The target is a Myb-like domain-containing protein from Diversispora.

Target sequence: MYEENLLRDILIKEIKTEKRTSEINWNDVLSKFKGKGGNRDKKALQERYRNYIHPKVYVLGERKRYLFSKEQIYSIIYQKENNEKIGWKDIADNLNEMIDMENELNKANMENKLPRCTPNQVKNKYNTIMSIIKIEETEEIKEMEKIEEIKEMEKIDKMKIGYIL

Starting binder: MTREEFERRLKRLLDRLREASDVLEEGRSVEEARRMLDEIERDFDELEEEVLRSGDGYMMGKHIMGGSVFDAVRRQADEAAQ

Predicted starting complex, target first:
Amino acid sequence: MYEENLLRDILIKEIKTEKRTSEINWNDVLSKFKGKGGNRDKKALQERYRNYIHPKVYVLGERKRYLFSKEQIYSIIYQKENNEKIGWKDIADNLNEMIDMENELNKANMENKLPRCTPNQVKNKYNTIMSIIKIEETEEIKEMEKIEEIKEMEKIDKMKIGYIL
Amino acid sequence: MTREEFERRLKRLLDRLREASDVLEEGRSVEEARRMLDEIERDFDELEEEVLRSGDGYMMGKHIMGGSVFDAVRRQADEAAQ
């Protein structure tokens, strides 16, 4: 938080002019950053700008990568599940075909055209979703193990009641 | 159902959807466009049933995207009726 605000303050002009990462003098930025107490290397500052601070990626303090709709997410998963050999470009091409169709048919709302996607965006989204699913499956297993422990404890309590009687 | 048969049926549905969108953009008849959409929706539902029976992830994924396009035109028609 503090170091991010420091970096934003140093980059105010570059943010306002929407400079690309390659257009910024990072040696100068790093020197200013360290001179003000920052403790990061140049690569870390570049990645922070590219992924979180650049105006086209970051609005109102929220990180914004390309966000797929629910339908697009299901489409990515369904396509990959049934064809191990399908390339990320193939999936992106299919999505973009339908995105283009929706934009064409919704001509009256040209201001809100849906963004096209890249193969890397599709791949990254798929890997993120699969990682989330794996975490959720692990949590379900832990919850099931907890429920089984509760049932075991209840069985023991029933035996104790019968023993006392 | 083969993927080739699916692509042909989906293409025909999307072409009919384009026609309904054109009716709306021309300001002709919202009732005509809504009737066209009702027919298209039934055919989308029939296609969905065959796609689900196939278990083919490619067809399922693309059919869902087709539904998103249909919904966009339906919203346009509903707004025009207000």

Nothing here is measured in a laboratory: structures and outcomes alike are computed predictions.

Trial 1 mutates binder Glu39 to Ser, Gly57 to Arg and Met65 to Leu; the predicted effect on binding is about neutral. The starting binder has no reliable placement on the target. In the variant, Leu65 rests against target Gln72, Ser75, Leu95 and Met98, and Arg57 pairs with target Glu81. These contacts bring no clear advantage, so the start remains the parent sequence, the best design so far.

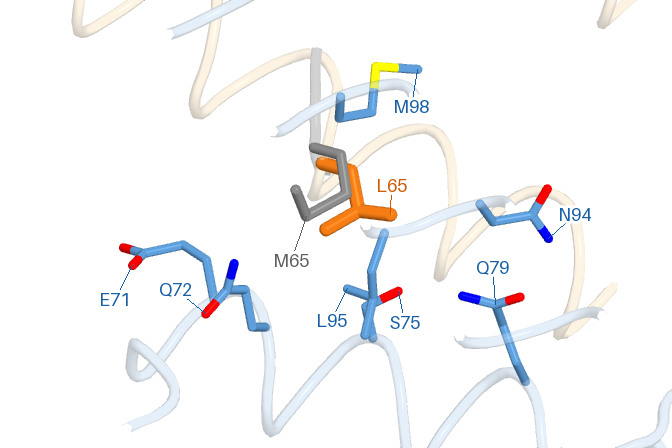
Met65 to Leu near target Gln72, Ser75, Leu95 and Met98, with the old side chain gray, the new one orange and target residues blue. These views use one predicted model apiece and draw its polar contacts as dashes; a bond that most other predictions lack is treated as absent in the text.

In trial 2, the computed binding call for Arg3 to Leu, Gly61 to Leu and Ser68 to Trp is a loss. All three add hydrophobic surface, but neither design docks convincingly, so contacts cannot explain the decline.

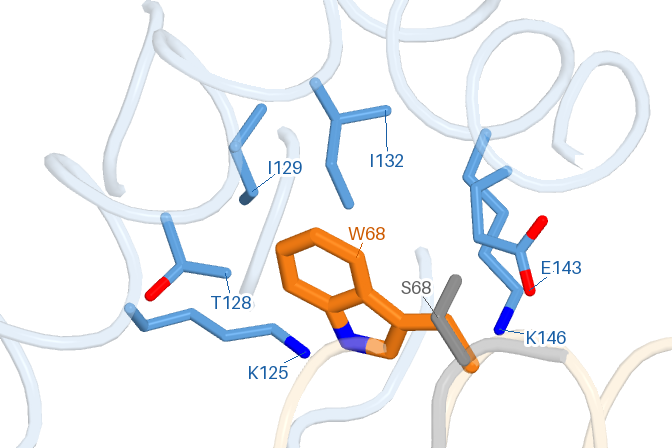
Ser68 to Trp near target Lys125, Thr128, Ile129 and Ile132, with the old binder overlaid on the new pose.

For trial 3, consider Met65 to Leu with Asp71 to Asn, which greatly improves predicted binding. Leu65, in the binder's third helix, again nestles among target Gln72, Ser75, Leu95 and Met98, a partly hydrophobic site that may suit leucine better than flexible methionine. Asn71 removes a negative charge but makes no lasting contact. Since Leu65 brings no gain in trial 1, it cannot take sole credit. This variant becomes the parent sequence.

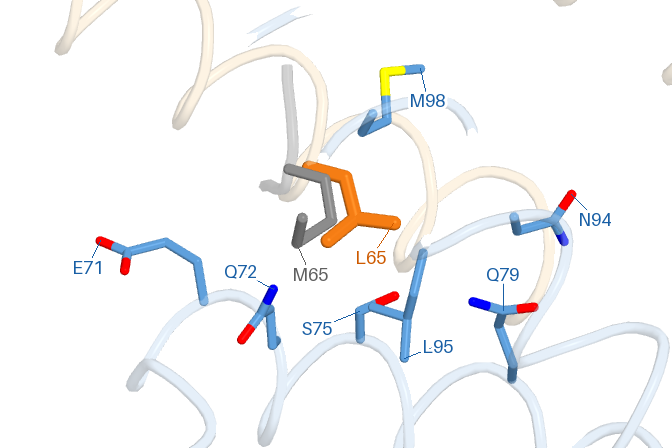
Met65 to Leu among target Gln72, Ser75, Leu95 and Met98.

Trial 4 changes Arg3 to Tyr, Gly57 to Tyr and Leu65 to Thr; the predicted effect is strongly unfavorable. The binder loses its defined placement. Arg3 and Gly57 only graze the target, whereas Leu65 is well packed, so smaller, polar threonine beside target Leu95 and Met98 is a plausible cause.

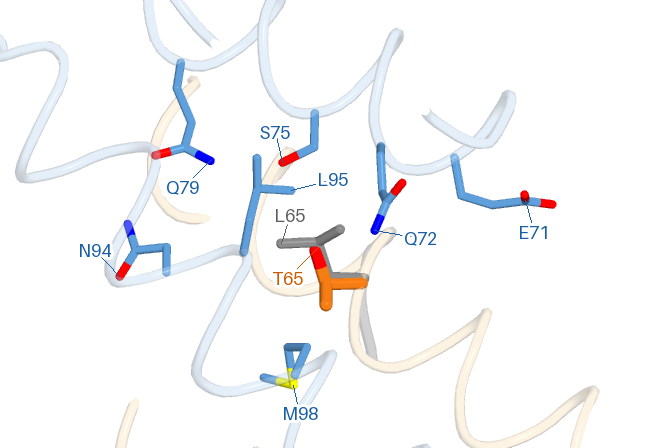
Leu65 to Thr near target Gln72, Ser75, Leu95 and Met98, with the variant overlaid on the earlier pose.

In trial 5, the modelled binding call for Gly57 to Leu, Tyr58 to His and Lys62 to Tyr is a large loss. Binder Lys62 forms a salt bridge with target Glu97 and leans on target Met98. Tyrosine cannot keep that charge pair, although any of the mutations could account for the now uncertain docking.

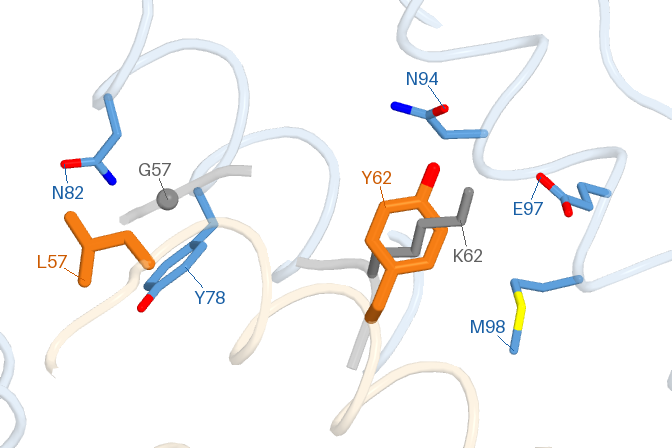
Lys62 to Tyr and Gly57 to Leu near target Tyr78, Asn82, Glu97 and Met98.

Trial 6 takes Glu25 to Trp, Ser68 to Asn and Gln76 to Tyr, which together leave predicted binding about the same. Trp25 lies against target Lys107 as glutamate does, and Asn68 makes fuller contact with target Glu71. Tyr76 trades hydrogen bonds to target Leu105 and Asn106 for broader packing along the adjoining loop, perhaps an even exchange. The parent sequence stays.

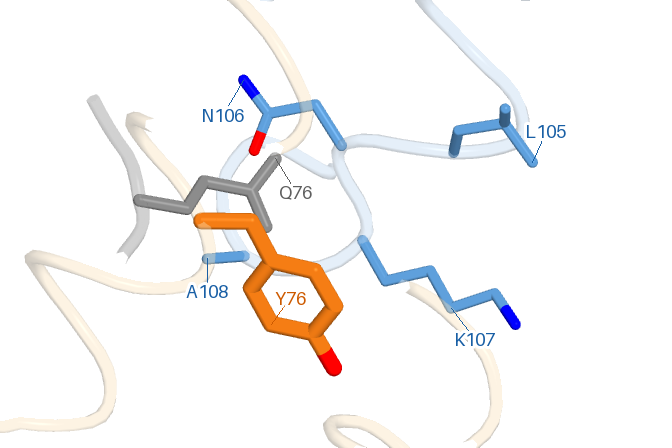
Gln76 to Tyr beside target Leu105, Asn106, Lys107 and Ala108.

Trial 7 introduces Arg18 to Lys, Gly61 to Ser and Val69 to Pro; the expected effect is strongly unfavorable. No dependable complex emerges. Binder Val69 sits against target Met98, Met101 and Glu102, and proline there probably distorts the third helix. Serine may also crowd the spot where the backbone of binder Gly61 hydrogen-bonds to target Ser75.

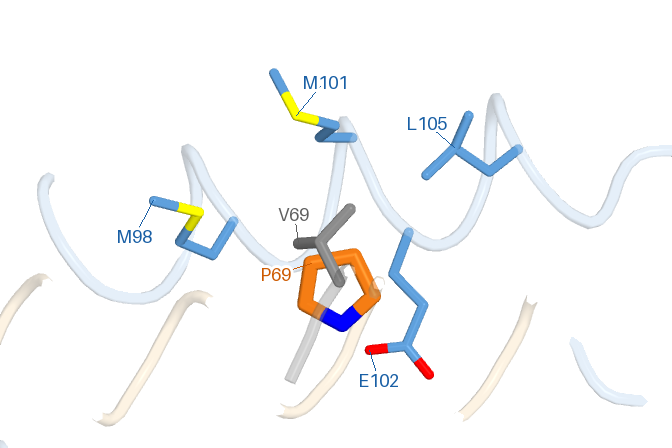
Val69 to Pro facing target Met98, Met101, Glu102 and Leu105.

In trial 8, the computed call for Leu17 to Val and Asn71 to Asp is a large loss. Leu17, in the binder's first helix, packs against target Leu105, which the shorter valine scarcely reaches. Neither residue at position 71 holds a contact, yet the restored charge could matter, since this reverses part of trial 3. The two effects cannot be separated.

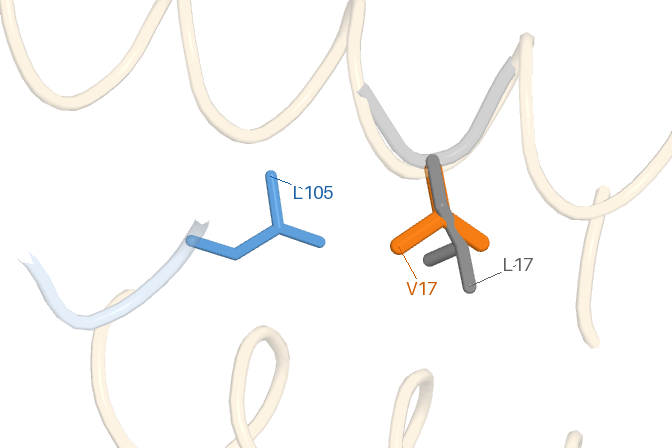
Leu17 to Val beside target Leu105, with the old binder overlaid on the new pose.

For trial 9, consider Leu65 to Phe with Gln76 to Ile, which sharply worsens predicted binding. The variant cannot be placed with confidence. An aromatic ring may be too bulky for the site leucine occupies, and isoleucine cannot make glutamine's hydrogen bonds to target Leu105 and Asn106.

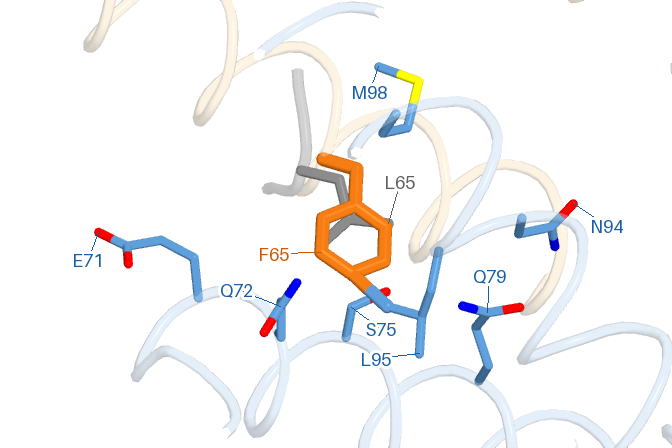
Leu65 to Phe among target Gln72, Ser75, Leu95 and Met98.

Trial 10 mutates Arg18 to Asn, Glu25 to Tyr and Val69 to His; the predicted effect is strongly unfavorable. Docking is again unresolved. Asparagine cannot replace the salt bridge from binder Arg18 to target Glu104, and larger, polar histidine probably fits poorly against target Met98 and Met101.

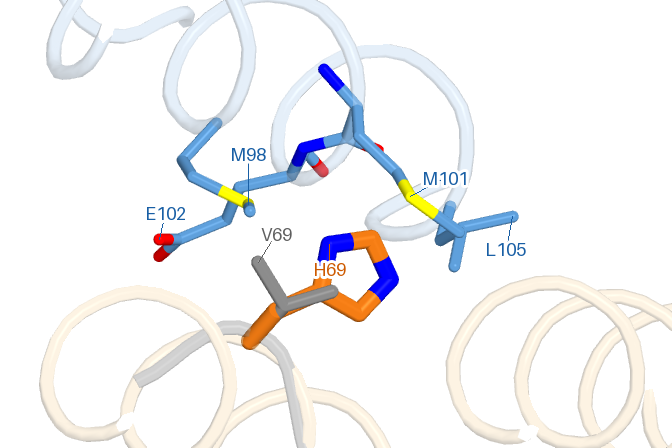
Val69 to His near target Met98, Met101 and Glu102, with the variant overlaid on the earlier pose.

In trial 11, the modelled binding call for Glu25 to Ala, Gly57 to Thr and Gly67 to Lys is a gain. Where glycine only brushes the target, Thr57 packs against target Tyr78 and hydrogen-bonds to target Asn83 and the backbone of target Tyr78 and Glu81. Binder Arg3 and Tyr58 gain hydrogen bonds to target Asn83 and Asn94, respectively, although binder Lys62 loses its salt bridge. Ala25 makes little contact and Lys67 none that persists, so threonine is the likeliest contributor, though it is not tested alone. All three mutations enter the parent sequence.

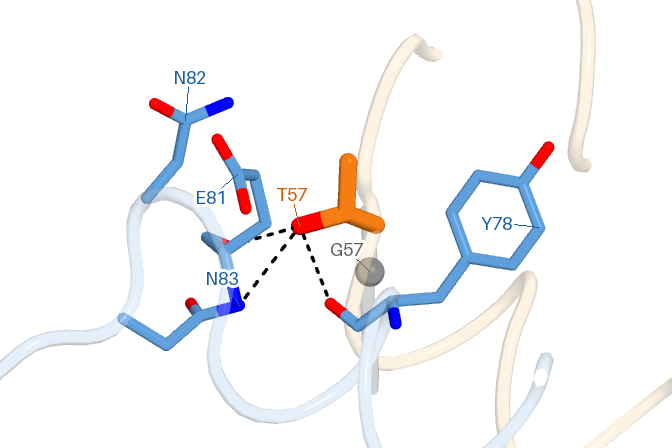
Gly57 to Thr beside target Tyr78, Glu81, Asn82 and Asn83.

Trial 12 takes Arg3 to Leu, Leu14 to Thr and Leu17 to Phe, which greatly weaken predicted binding. The variant finds no trustworthy pose. Leu3 cannot keep arginine's hydrogen bond to target Asn83, Thr14 offers less hydrophobic surface to target Met98 and Met101, and Phe17 may crowd target Leu105.

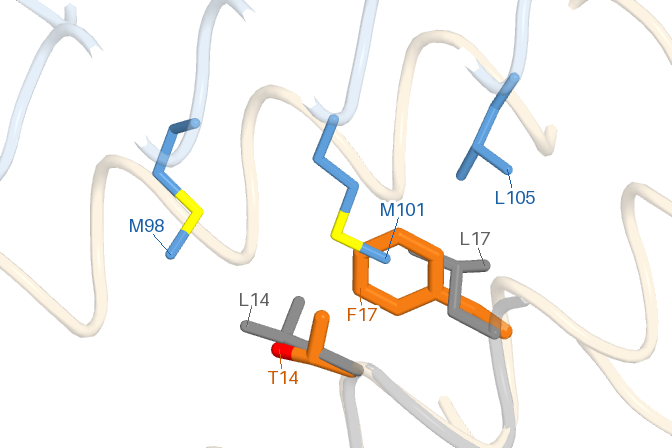
Leu14 to Thr and Leu17 to Phe near target Met98, Met101 and Leu105, with the variant overlaid on the earlier pose.

Trial 13 changes Ser21 to Ala and Thr57 to Arg; the expected effect is unfavorable. Ala21 preserves the contact with target Leu105. Arg57 lies against target Tyr78 and Asn82, but threonine's hydrogen bonds disappear, as do those that binder Arg3 and Tyr58 gain in trial 11. Losing this polar network probably explains the decline.

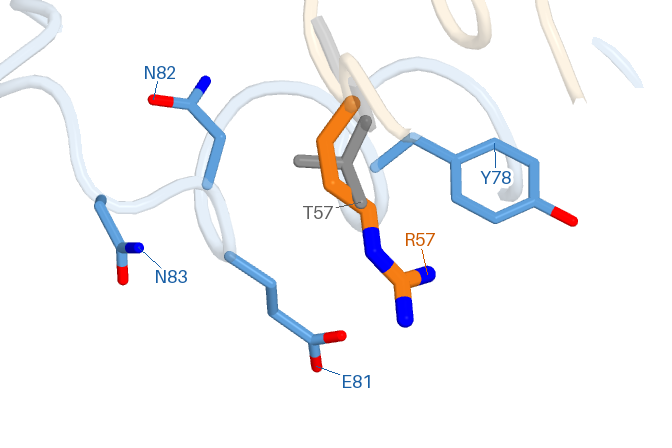
Thr57 to Arg beside target Tyr78, Glu81, Asn82 and Asn83.

In trial 14, the computed call for Thr57 to Leu, Val69 to Leu and Gln76 to Asn is a large loss. Leu57 still meets target Tyr78 but has no hydroxyl for hydrogen bonding. Leu69 shifts from target Met98 toward target Glu102 and Leu105, while binder Leu17 loses its hold on that leucine. Position 76 is marginal before and after, making the other mutations likelier causes.

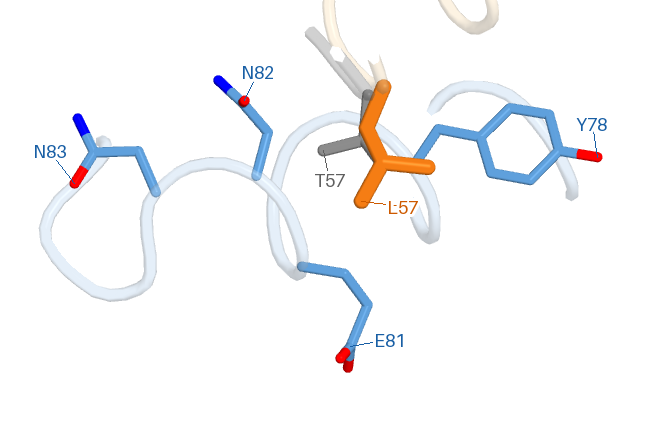
Thr57 to Leu beside target Tyr78, Glu81, Asn82 and Asn83.

For trial 15, consider Glu19 to Ala with Thr57 to Arg, which worsens predicted binding. Position 19 has no stable contact in either form, pointing to Arg57. Binder Arg57 and Arg3 form new salt bridges with target Glu81 and Glu84, respectively, but these apparently do not repay the lost hydrogen bonds to the target's backbone, Asn83 and Asn94.

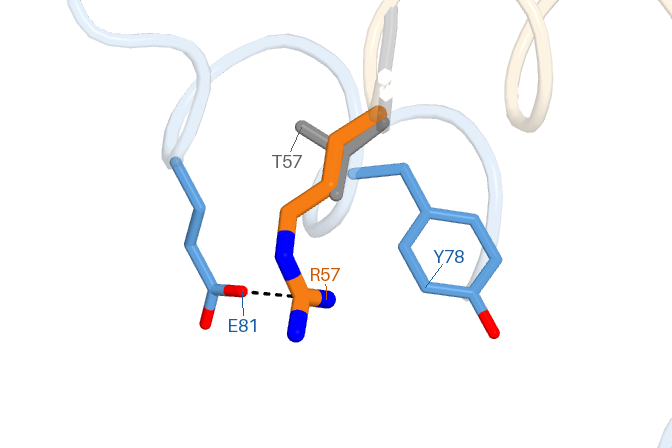
Thr57 to Arg near target Tyr78 and Glu81, with the old binder overlaid on the new pose.

Trial 16 combines Ser21 to Ala, Thr57 to Arg and Ala72 to Ser; the predicted effect is unfavorable. Ser72 keeps alanine's packing against target Glu102 and adds a hydrogen bond to it. That seems insufficient to offset losing the network around binder Thr57.

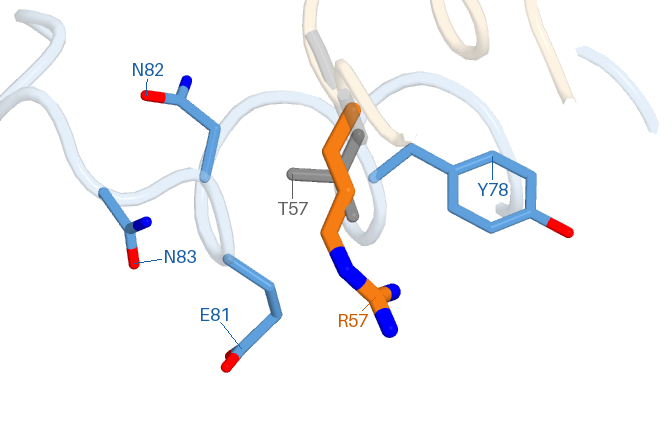
Thr57 to Arg near target Tyr78, Glu81, Asn82 and Asn83.

In trial 17, the modelled binding call for Arg18 to Met and Val73 to Leu is a large loss. The binder's placement becomes uncertain. Methionine might mimic arginine's packing against target Met101 and Leu105, but not its salt bridge with target Glu104. Leu73 may also be too large where valine already meets target Leu105.

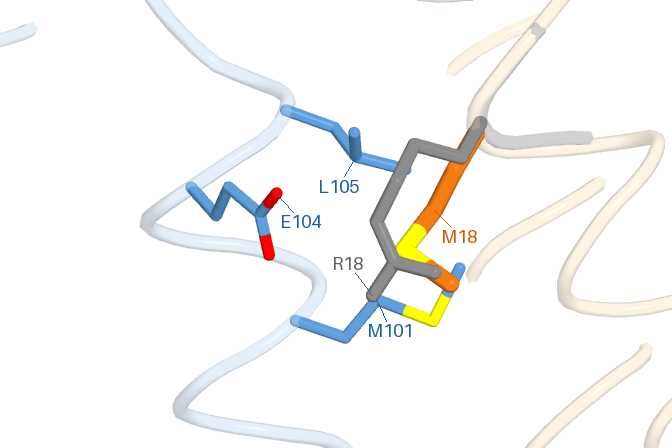
Arg18 to Met near target Met101, Glu104 and Leu105, with the variant overlaid on the earlier pose.

The best design comes from trial 11 and carries Glu25 to Ala, Gly57 to Thr, Met65 to Leu, Gly67 to Lys and Asp71 to Asn. Its interface is confidently modelled, and its predicted binding is far better than the start's.

Final binder: MTREEFERRLKRLLDRLREASDVLAEGRSVEEARRMLDEIERDFDELEEEVLRSGDTYMMGKHILGKSVFNAVRRQADEAAQ

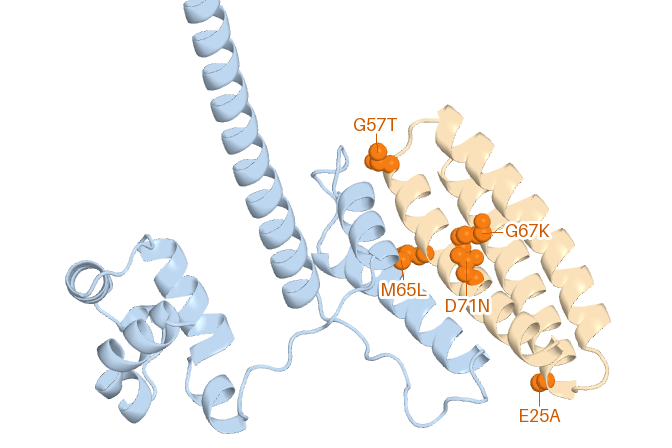
The final complex, with the target pale blue, the binder pale orange and side chains that differ from the start as orange spheres.

Against this target, the predictions favor closely fitted aliphatic side chains on the binder's first and third helices: Leu65 beside target Leu95 and Met98, Leu14 and Val69 against target Met98 and Met101, and Leu17 and Val73 against target Leu105. Polar contacts flank this core. Small, hydrogen-bonding Thr57 suits the target's stretch from Tyr78 to Asn83, positively charged Arg18 pairs with target Glu104, and Gly61 brings the binder's backbone up to target Ser75. Neutral Asn71 is also worth keeping in the binder, although contacts do not explain why.

The predictions disfavor arginine or leucine in place of Thr57, removing the charge at binder position 18, and making the core side chains bulkier, shorter, polar or helix-breaking. Because every trial combines mutations, each of these preferences remains an inference.